Mutations in a minibinder designed against Skp

The target was the bacterial molecular chaperone Skp.

Target sequence: MSKVKTVFITTLFFFFSVASLYAEDVVKIGIVDLQKIFEESSAGKLVRSEINKKGKEMEADLKSKGGEIEELKKKLEREAAVMSREQRETKEREIEIKILDIKRLKGRYNDELLKLQNTKLESMKKDIFDVVQDMGKKGGYLLIIEKLGVLYSPNTIDVTEELIKQYNDRFAKQ

Starting binder sequence: PSLTTTLITIVSKIIRKIGSRIKERLKEELRERGVSSELAEEVESEFSDAVRQFEFKVNAKILILL

A model of the two together, with the target as the first chain:
Amino acid sequence: MSKVKTVFITTLFFFFSVASLYAEDVVKIGIVDLQKIFEESSAGKLVRSEINKKGKEMEADLKSKGGEIEELKKKLEREAAVMSREQRETKEREIEIKILDIKRLKGRYNDELLKLQNTKLESMKKDIFDVVQDMGKKGGYLLIIEKLGVLYSPNTIDVTEELIKQYNDRFAKQ
Amino acid sequence: PSLTTTLITIVSKIIRKIGSRIKERLKEELRERGVSSELAEEVESEFSDAVRQFEFKVNAKILILL
């Protein structure tokens, strides 16, 4: 083997060895805006639509029942002149009971709507965190930080839109 | 109940109470200005939607922080 071939091969090996020392492991850090995922994901939009639809249905029912009471009050006012004192007092008491029943129903509707929201938000939180975990593992992330804890970062490490896409894809397959 | 669930319950009750008070004043103002019954119902419905959306945003924030 000539000295020239030996020097060339040795130099090339040294160059690749030095290049390996300068090849560093990339520390992969992501930043996520979880609030944006709750608000802008397909699941988030659907949950808000479901809560809003249920709220509208409950409000329409309460309004209908309130209208029935208003009609009873008007009827009592029209007929008061031909009613005994006892008949008038009985009708007034019946109306008062119905008003209390609507107040109780409103309380129940509010509790049902709150329970629906809490259940849906907790389910979303679980699903969003599962998607973050999966992306972090598959993408080789060391750490993914919620944006509220970050004063500055370059936009290139913000993974929010990618997470929304992955969450939307998972939601579409359900 | 968890601390998070208790806080969400308290915050939601406050938001709904304030929203209800503002809605009653909105109803009175629309009535005084002579707004049609149909338009008034639409405005009131849109306000109720906005209150529910605000509640969702606030409670999502609570879940993120806790």

All structures described here, and every gain, loss or lack of change in binding, were estimated by computation rather than measured.

The first candidate changed binder isoleucine 8 to methionine and was predicted to bind better. Ile8, in the first helix, had only grazed Skp Leu114 and Asn118, whereas Met8 packed against Skp Asn118 and Leu121, probably because its unbranched side chain reached further. Binder Thr5 and Thr9 also gained hydrogen bonds to Skp Glu122 and Asn118, respectively. This candidate became the current lead.

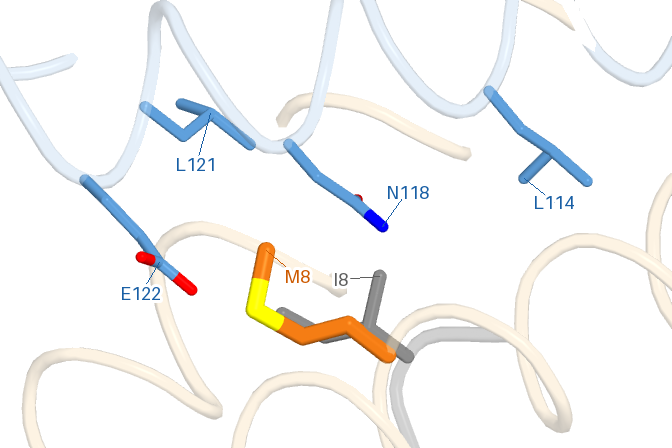
Isoleucine 8 to methionine, with the old side chain in gray, the new one in orange and Skp Leu114, Asn118, Leu121 and Glu122 in blue. Throughout, dashed lines are the polar contacts of just the one model drawn; the text counts only contacts that most of the models share.

Mutating arginine 16 to tyrosine and glutamate 55 to valine, in the first and second helices respectively, gave a candidate predicted to bind better. Arg16 had hydrogen bonded to the backbone of Skp Asn110 and packed on Leu114, while Glu55 had hydrogen bonded to Skp Gln117. Both replacements made only glancing contact, although binder Lys61 gained a hydrogen bond to Skp Gln35. The contacts did not readily explain the improvement, and both mutations were carried forward.

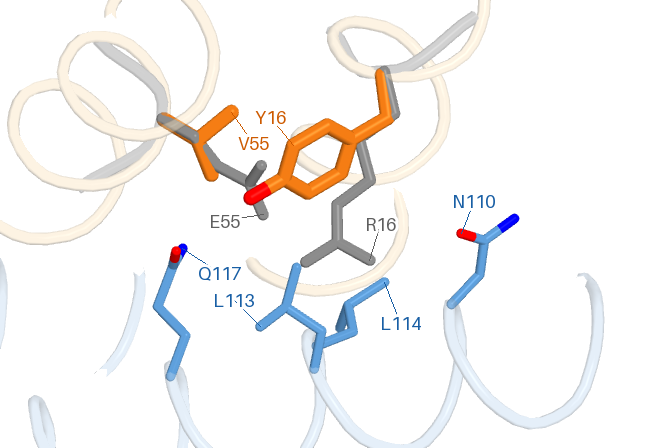
Arginine 16 to tyrosine and glutamate 55 to valine, with Skp Asn110, Leu113, Leu114 and Gln117.

With aspartate 49 to glutamate and valine 55 to asparagine, predicted binding was about the same. In the second helix, Glu49 rested against Skp Asn52 in place of the salt bridge from Asp49 to Skp Lys56. Asn55, like the valine, hardly reached Skp Gln117. The salt bridge therefore appeared dispensable, and the current lead was retained.

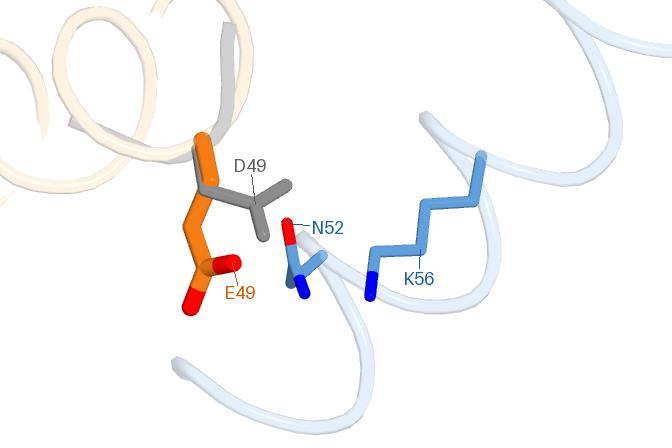
Aspartate 49 to glutamate, with Skp Asn52 and Lys56.

A candidate combining lysine 57 to arginine with leucine 63 to methionine was predicted to bind worse. Arg57 preserved the lysine's contacts with Skp Gln35 and Glu39. Further along the second helix, Met63 still met Skp Leu121, Glu122 and Lys125 but no longer Phe38, and binder Met8 lost Skp Leu121. Poorer nonpolar packing was a plausible cause, although the two mutations were not separated. Neither was kept.

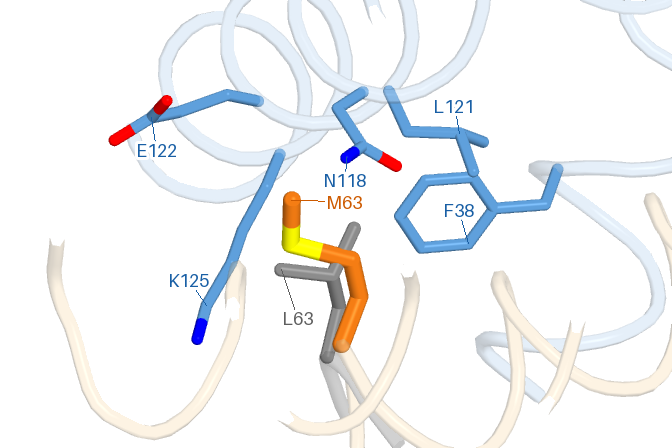
Leucine 63 to methionine, with Skp Phe38, Asn118, Leu121, Glu122 and Lys125.

Lysine 13 to isoleucine, together with leucine 63 to asparagine, produced a candidate predicted to bind far worse. In the first helix, Ile13 lost most of the lysine's packing on Skp Leu114. Asn63 formed a hydrogen bond to Skp Glu122 but gave up Phe38, and binder Thr5 lost its own bond to that glutamate. A polar amide probably suited this partly hydrophobic site poorly, though either mutation could have contributed. Both were discarded.

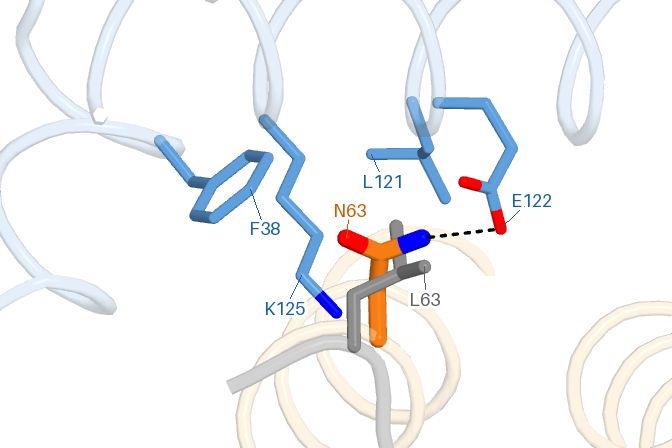
Leucine 63 to asparagine, with Skp Phe38, Leu121, Glu122 and Lys125.

Shortening isoleucine 64 to valine left predicted binding essentially unchanged. Near the end of the second helix, Val64 lost contact with Skp Gln35 but still packed on Leu34, Phe38 and Glu146. The smaller branched side chain apparently covered enough of this surface, but the current lead kept isoleucine.

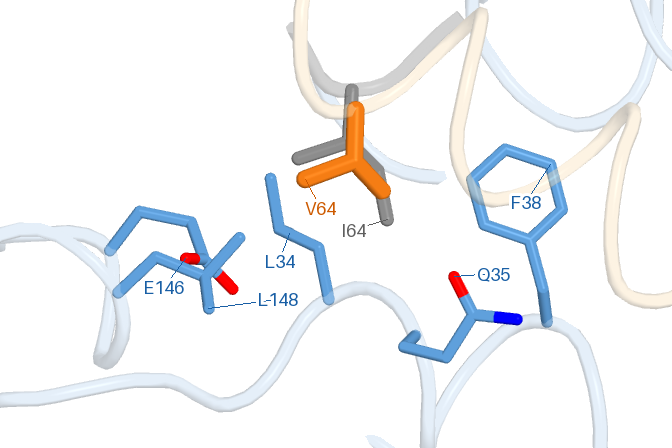
Isoleucine 64 to valine, with Skp Leu34, Gln35, Phe38, Glu146 and Leu148.

The next candidate carried methionine 8 to histidine and arginine 52 to leucine, and it was predicted to bind far worse. His8 hydrogen bonded to Skp Asn118 but did not reach Leu121, and the bonds from binder Thr5 and Thr9 disappeared. In the second helix, Leu52 still packed on Skp Ile51 and Asn52, but could supply neither the arginine's hydrogen bond to Asn52 nor its salt bridge with Skp Glu59. Losses in both helices may have contributed, and the pair was dropped.

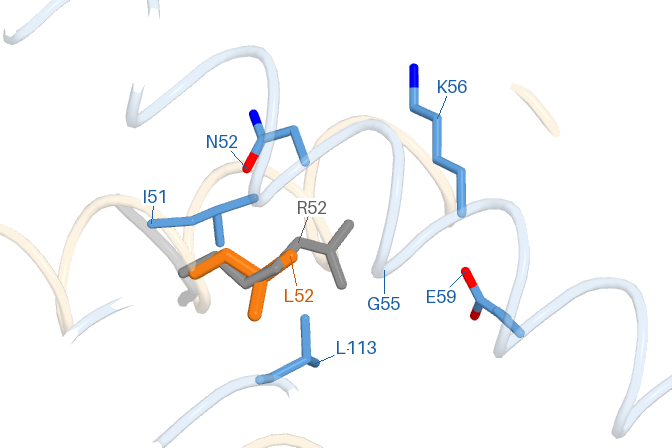
Arginine 52 to leucine, with Skp Ile51, Asn52, Gly55, Lys56, Glu59 and Leu113.

When serine 48 to threonine accompanied isoleucine 64 to valine, the candidate was predicted to bind worse and was not kept. Val64 behaved as before, and its neutral result alone pointed to Thr48, in the second helix, as the likelier cause. The serine's hydrogen bond to Skp Glu59 was lost, as was the salt bridge from binder Lys23 to the same residue. Threonine's extra methyl group may have disturbed this polar cluster.

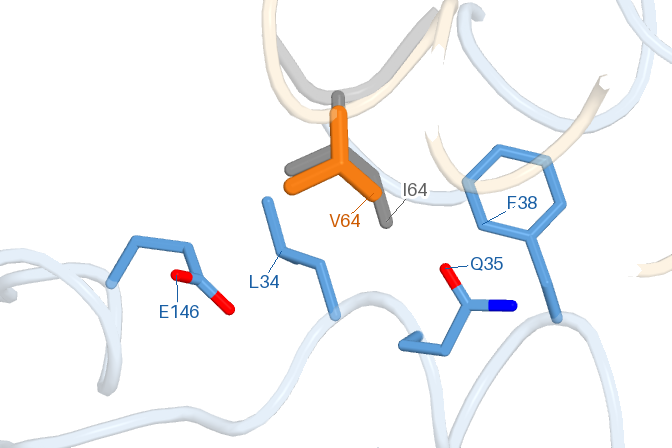
Isoleucine 64 to valine, with Skp Leu34, Gln35, Phe38 and Glu146.

Leucine 66 to alanine made little difference to predicted binding. Both side chains, at the binder's C terminus, only brushed Skp Lys125, so there was little packing to lose. The hydrogen bond from binder Lys61 to Skp Gln35 vanished, as in the earlier neutral candidates, suggesting that it mattered little. The current lead stood.

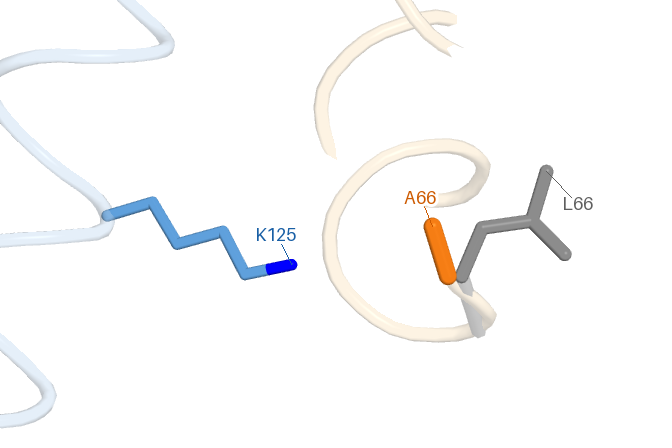
Leucine 66 to alanine, with Skp Lys125.

After mutation of glutamine 53 to aspartate and phenylalanine 56 to threonine, the binder was predicted to bind far worse. From the middle of the second helix, Phe56 had packed against Skp Phe38, Glu39, Val47, Arg48 and Leu121, whereas Thr56 retained only Leu121. Asp53 exchanged the glutamine's hydrogen bond to Skp Arg48 for one to Asn52. Leaving the largely hydrophobic pocket unfilled was the likelier problem, though this was not isolated. Neither mutation was adopted.

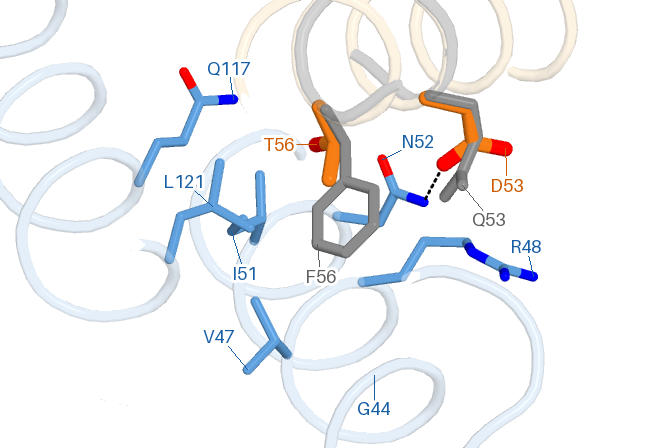
Phenylalanine 56 to threonine and glutamine 53 to aspartate, with Skp Gly44, Val47, Arg48, Ile51, Asn52, Gln117 and Leu121.

Lysine 13 to glutamate and phenylalanine 56 to histidine yielded a candidate predicted to bind far worse. No reliable bound arrangement emerged, so new contacts could not be assigned. Histidine is smaller and more polar than phenylalanine and may have fitted the pocket badly, while Glu13 reversed the charge of a residue that had packed on Skp Leu114, near the acidic Asp111. The current lead was unchanged.

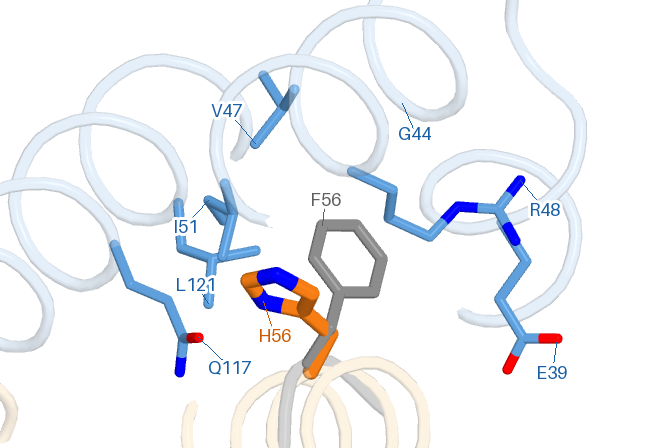
Phenylalanine 56 to histidine, laid onto the earlier design's pose, with Skp Glu39, Gly44, Val47, Arg48, Ile51, Gln117 and Leu121.

The candidate with threonine 5 to asparagine and asparagine 59 to histidine was predicted to bind worse. In the second helix, His59 turned slight contacts into packing on Skp Gln117, Asn118 and Leu121, with hydrogen bonds to Gln117 and Asn118. However, Asn5 lost the threonine's bond to Skp Glu122, binder Met8 lost its packing, and binder Thr9 lost its bond to Skp Asn118. The gains may have come at the first helix's expense, and the pair was set aside.

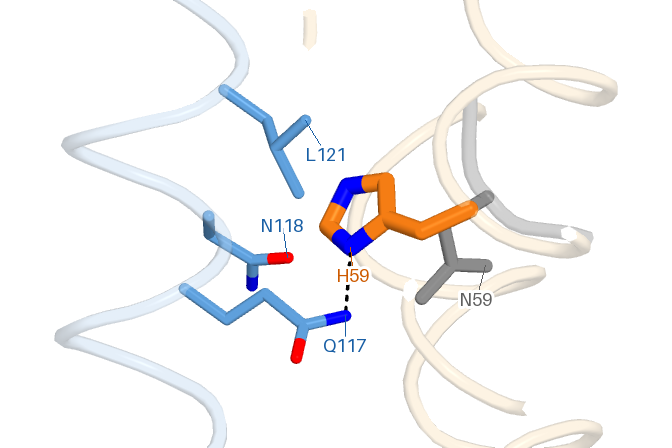
Asparagine 59 to histidine, with Skp Gln117, Asn118 and Leu121.

On its own, methionine 8 to serine gave a candidate predicted to bind worse. Ser8 hydrogen bonded to Skp Asn118 but lacked the methionine's packing on Asn118 and Leu121, and binder Thr5 and Thr9 again lost their hydrogen bonds. A long nonpolar side chain seemed to seat this helix better than a polar one, so Met8 stayed.

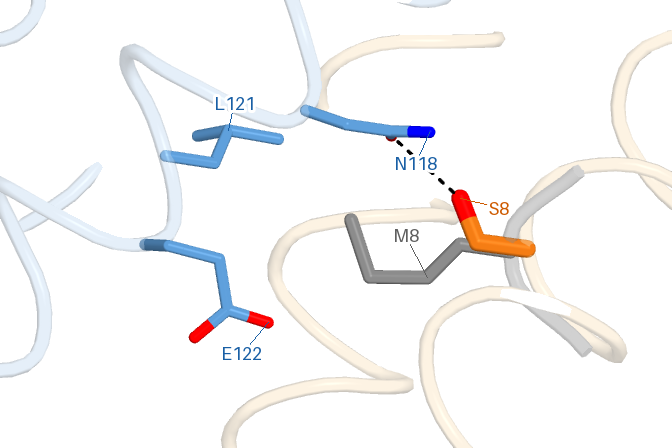
Methionine 8 to serine, with Skp Asn118, Leu121 and Glu122.

Truncating leucine 63 to alanine also left the binder predicted to bind worse. The backbone hydrogen bond to Skp Lys125 survived, but packing on Skp Phe38, Leu121, Glu122 and Lys125 did not. This single mutation indicated that the leucine side chain itself mattered, perhaps because it reached Phe38, which none of its replacements did. Leu63 was retained.

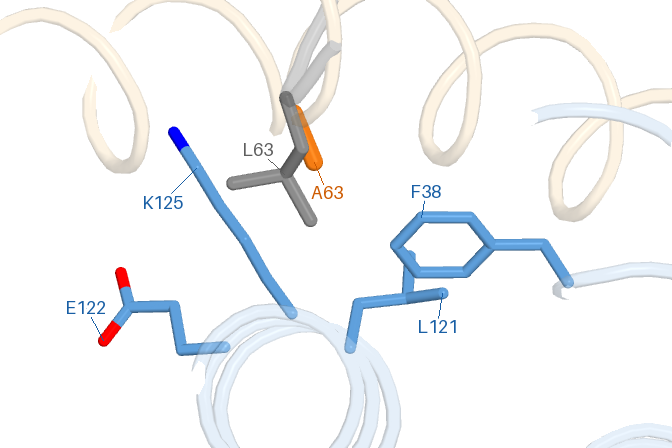
Leucine 63 to alanine, with Skp Phe38, Leu121, Glu122 and Lys125.

With aspartate 49 to serine and asparagine 59 to valine, the candidate was predicted to bind better. Ser49 traded the salt bridge with Skp Lys56 for a hydrogen bond to Skp Asn52. Val59 packed on Skp Leu121, which the asparagine had scarcely met and which binder Met8 now released. Binder Ser12 gained a hydrogen bond to Skp Gln117, and binder Lys13 a salt bridge with Skp Asp111. A compact nonpolar group plausibly suited Leu121, but neither mutation could be credited alone. This became the current lead.

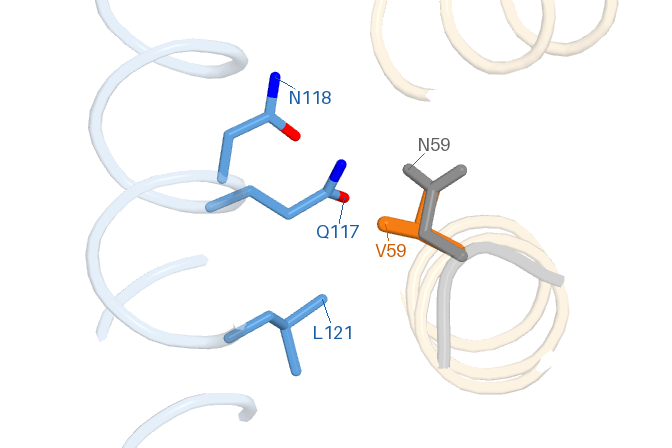
Asparagine 59 to valine, with Skp Gln117, Asn118 and Leu121.

Changing threonine 5 to phenylalanine and threonine 9 to isoleucine resulted in a candidate predicted to bind worse. Phe5 packed on Skp Asn118 and Glu122, and Ile9 on Skp Leu114, but the threonines' hydrogen bonds were gone, along with that from binder Ser12 to Skp Gln117. Added hydrophobic contact apparently could not replace hydroxyl groups on this polar stretch, and neither mutation was kept.

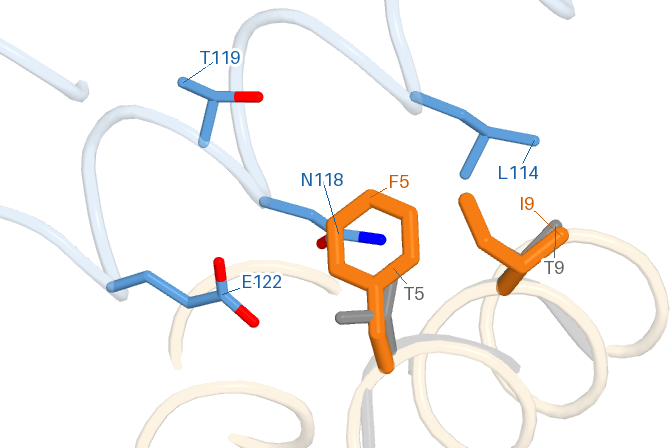
Threonine 5 to phenylalanine and threonine 9 to isoleucine, with Skp Leu114, Asn118, Thr119 and Glu122.

The best design overall thus carried Met8, Tyr16, Ser49, Val55 and Val59. It had a confidently modelled interface and was predicted to bind far better than the starting binder.

Final binder sequence: PSLTTTLMTIVSKIIYKIGSRIKERLKEELRERGVSSELAEEVESEFSSAVRQFVFKVVAKILILL

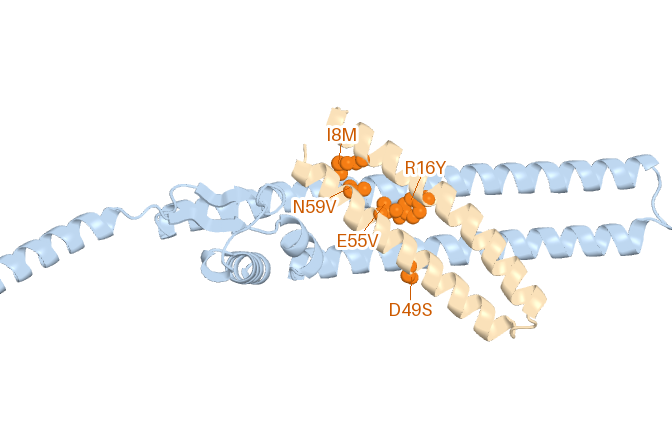
The whole final complex, with Skp in pale blue, the binder in pale orange and the side chains that differ from the start as orange spheres.

Taken together, the predictions favored a nonpolar core against Skp Phe38, Val47 and Leu121, formed by a large hydrophobic ring at binder position 56, leucine at 63, a compact residue such as valine at 59, and isoleucine or valine at 64. Methionine was preferred at binder position 8, against Skp Asn118. Around this core they favored polar partners: binder Thr5 and Thr9 for Skp Glu122 and Asn118, binder Lys13 near Skp Asp111, and binder Lys23, Ser48 and Arg52 around Skp Glu59. Binder positions 49, 55 and 66 appeared more tolerant. Although many of these preferences rested on paired mutations, the predictions argued against smaller or polar residues at binder positions 8, 56 and 63, extra bulk at 48, and the exchange of well-placed hydroxyl or charged groups at 5, 9, 13 and 52 for hydrophobic ones.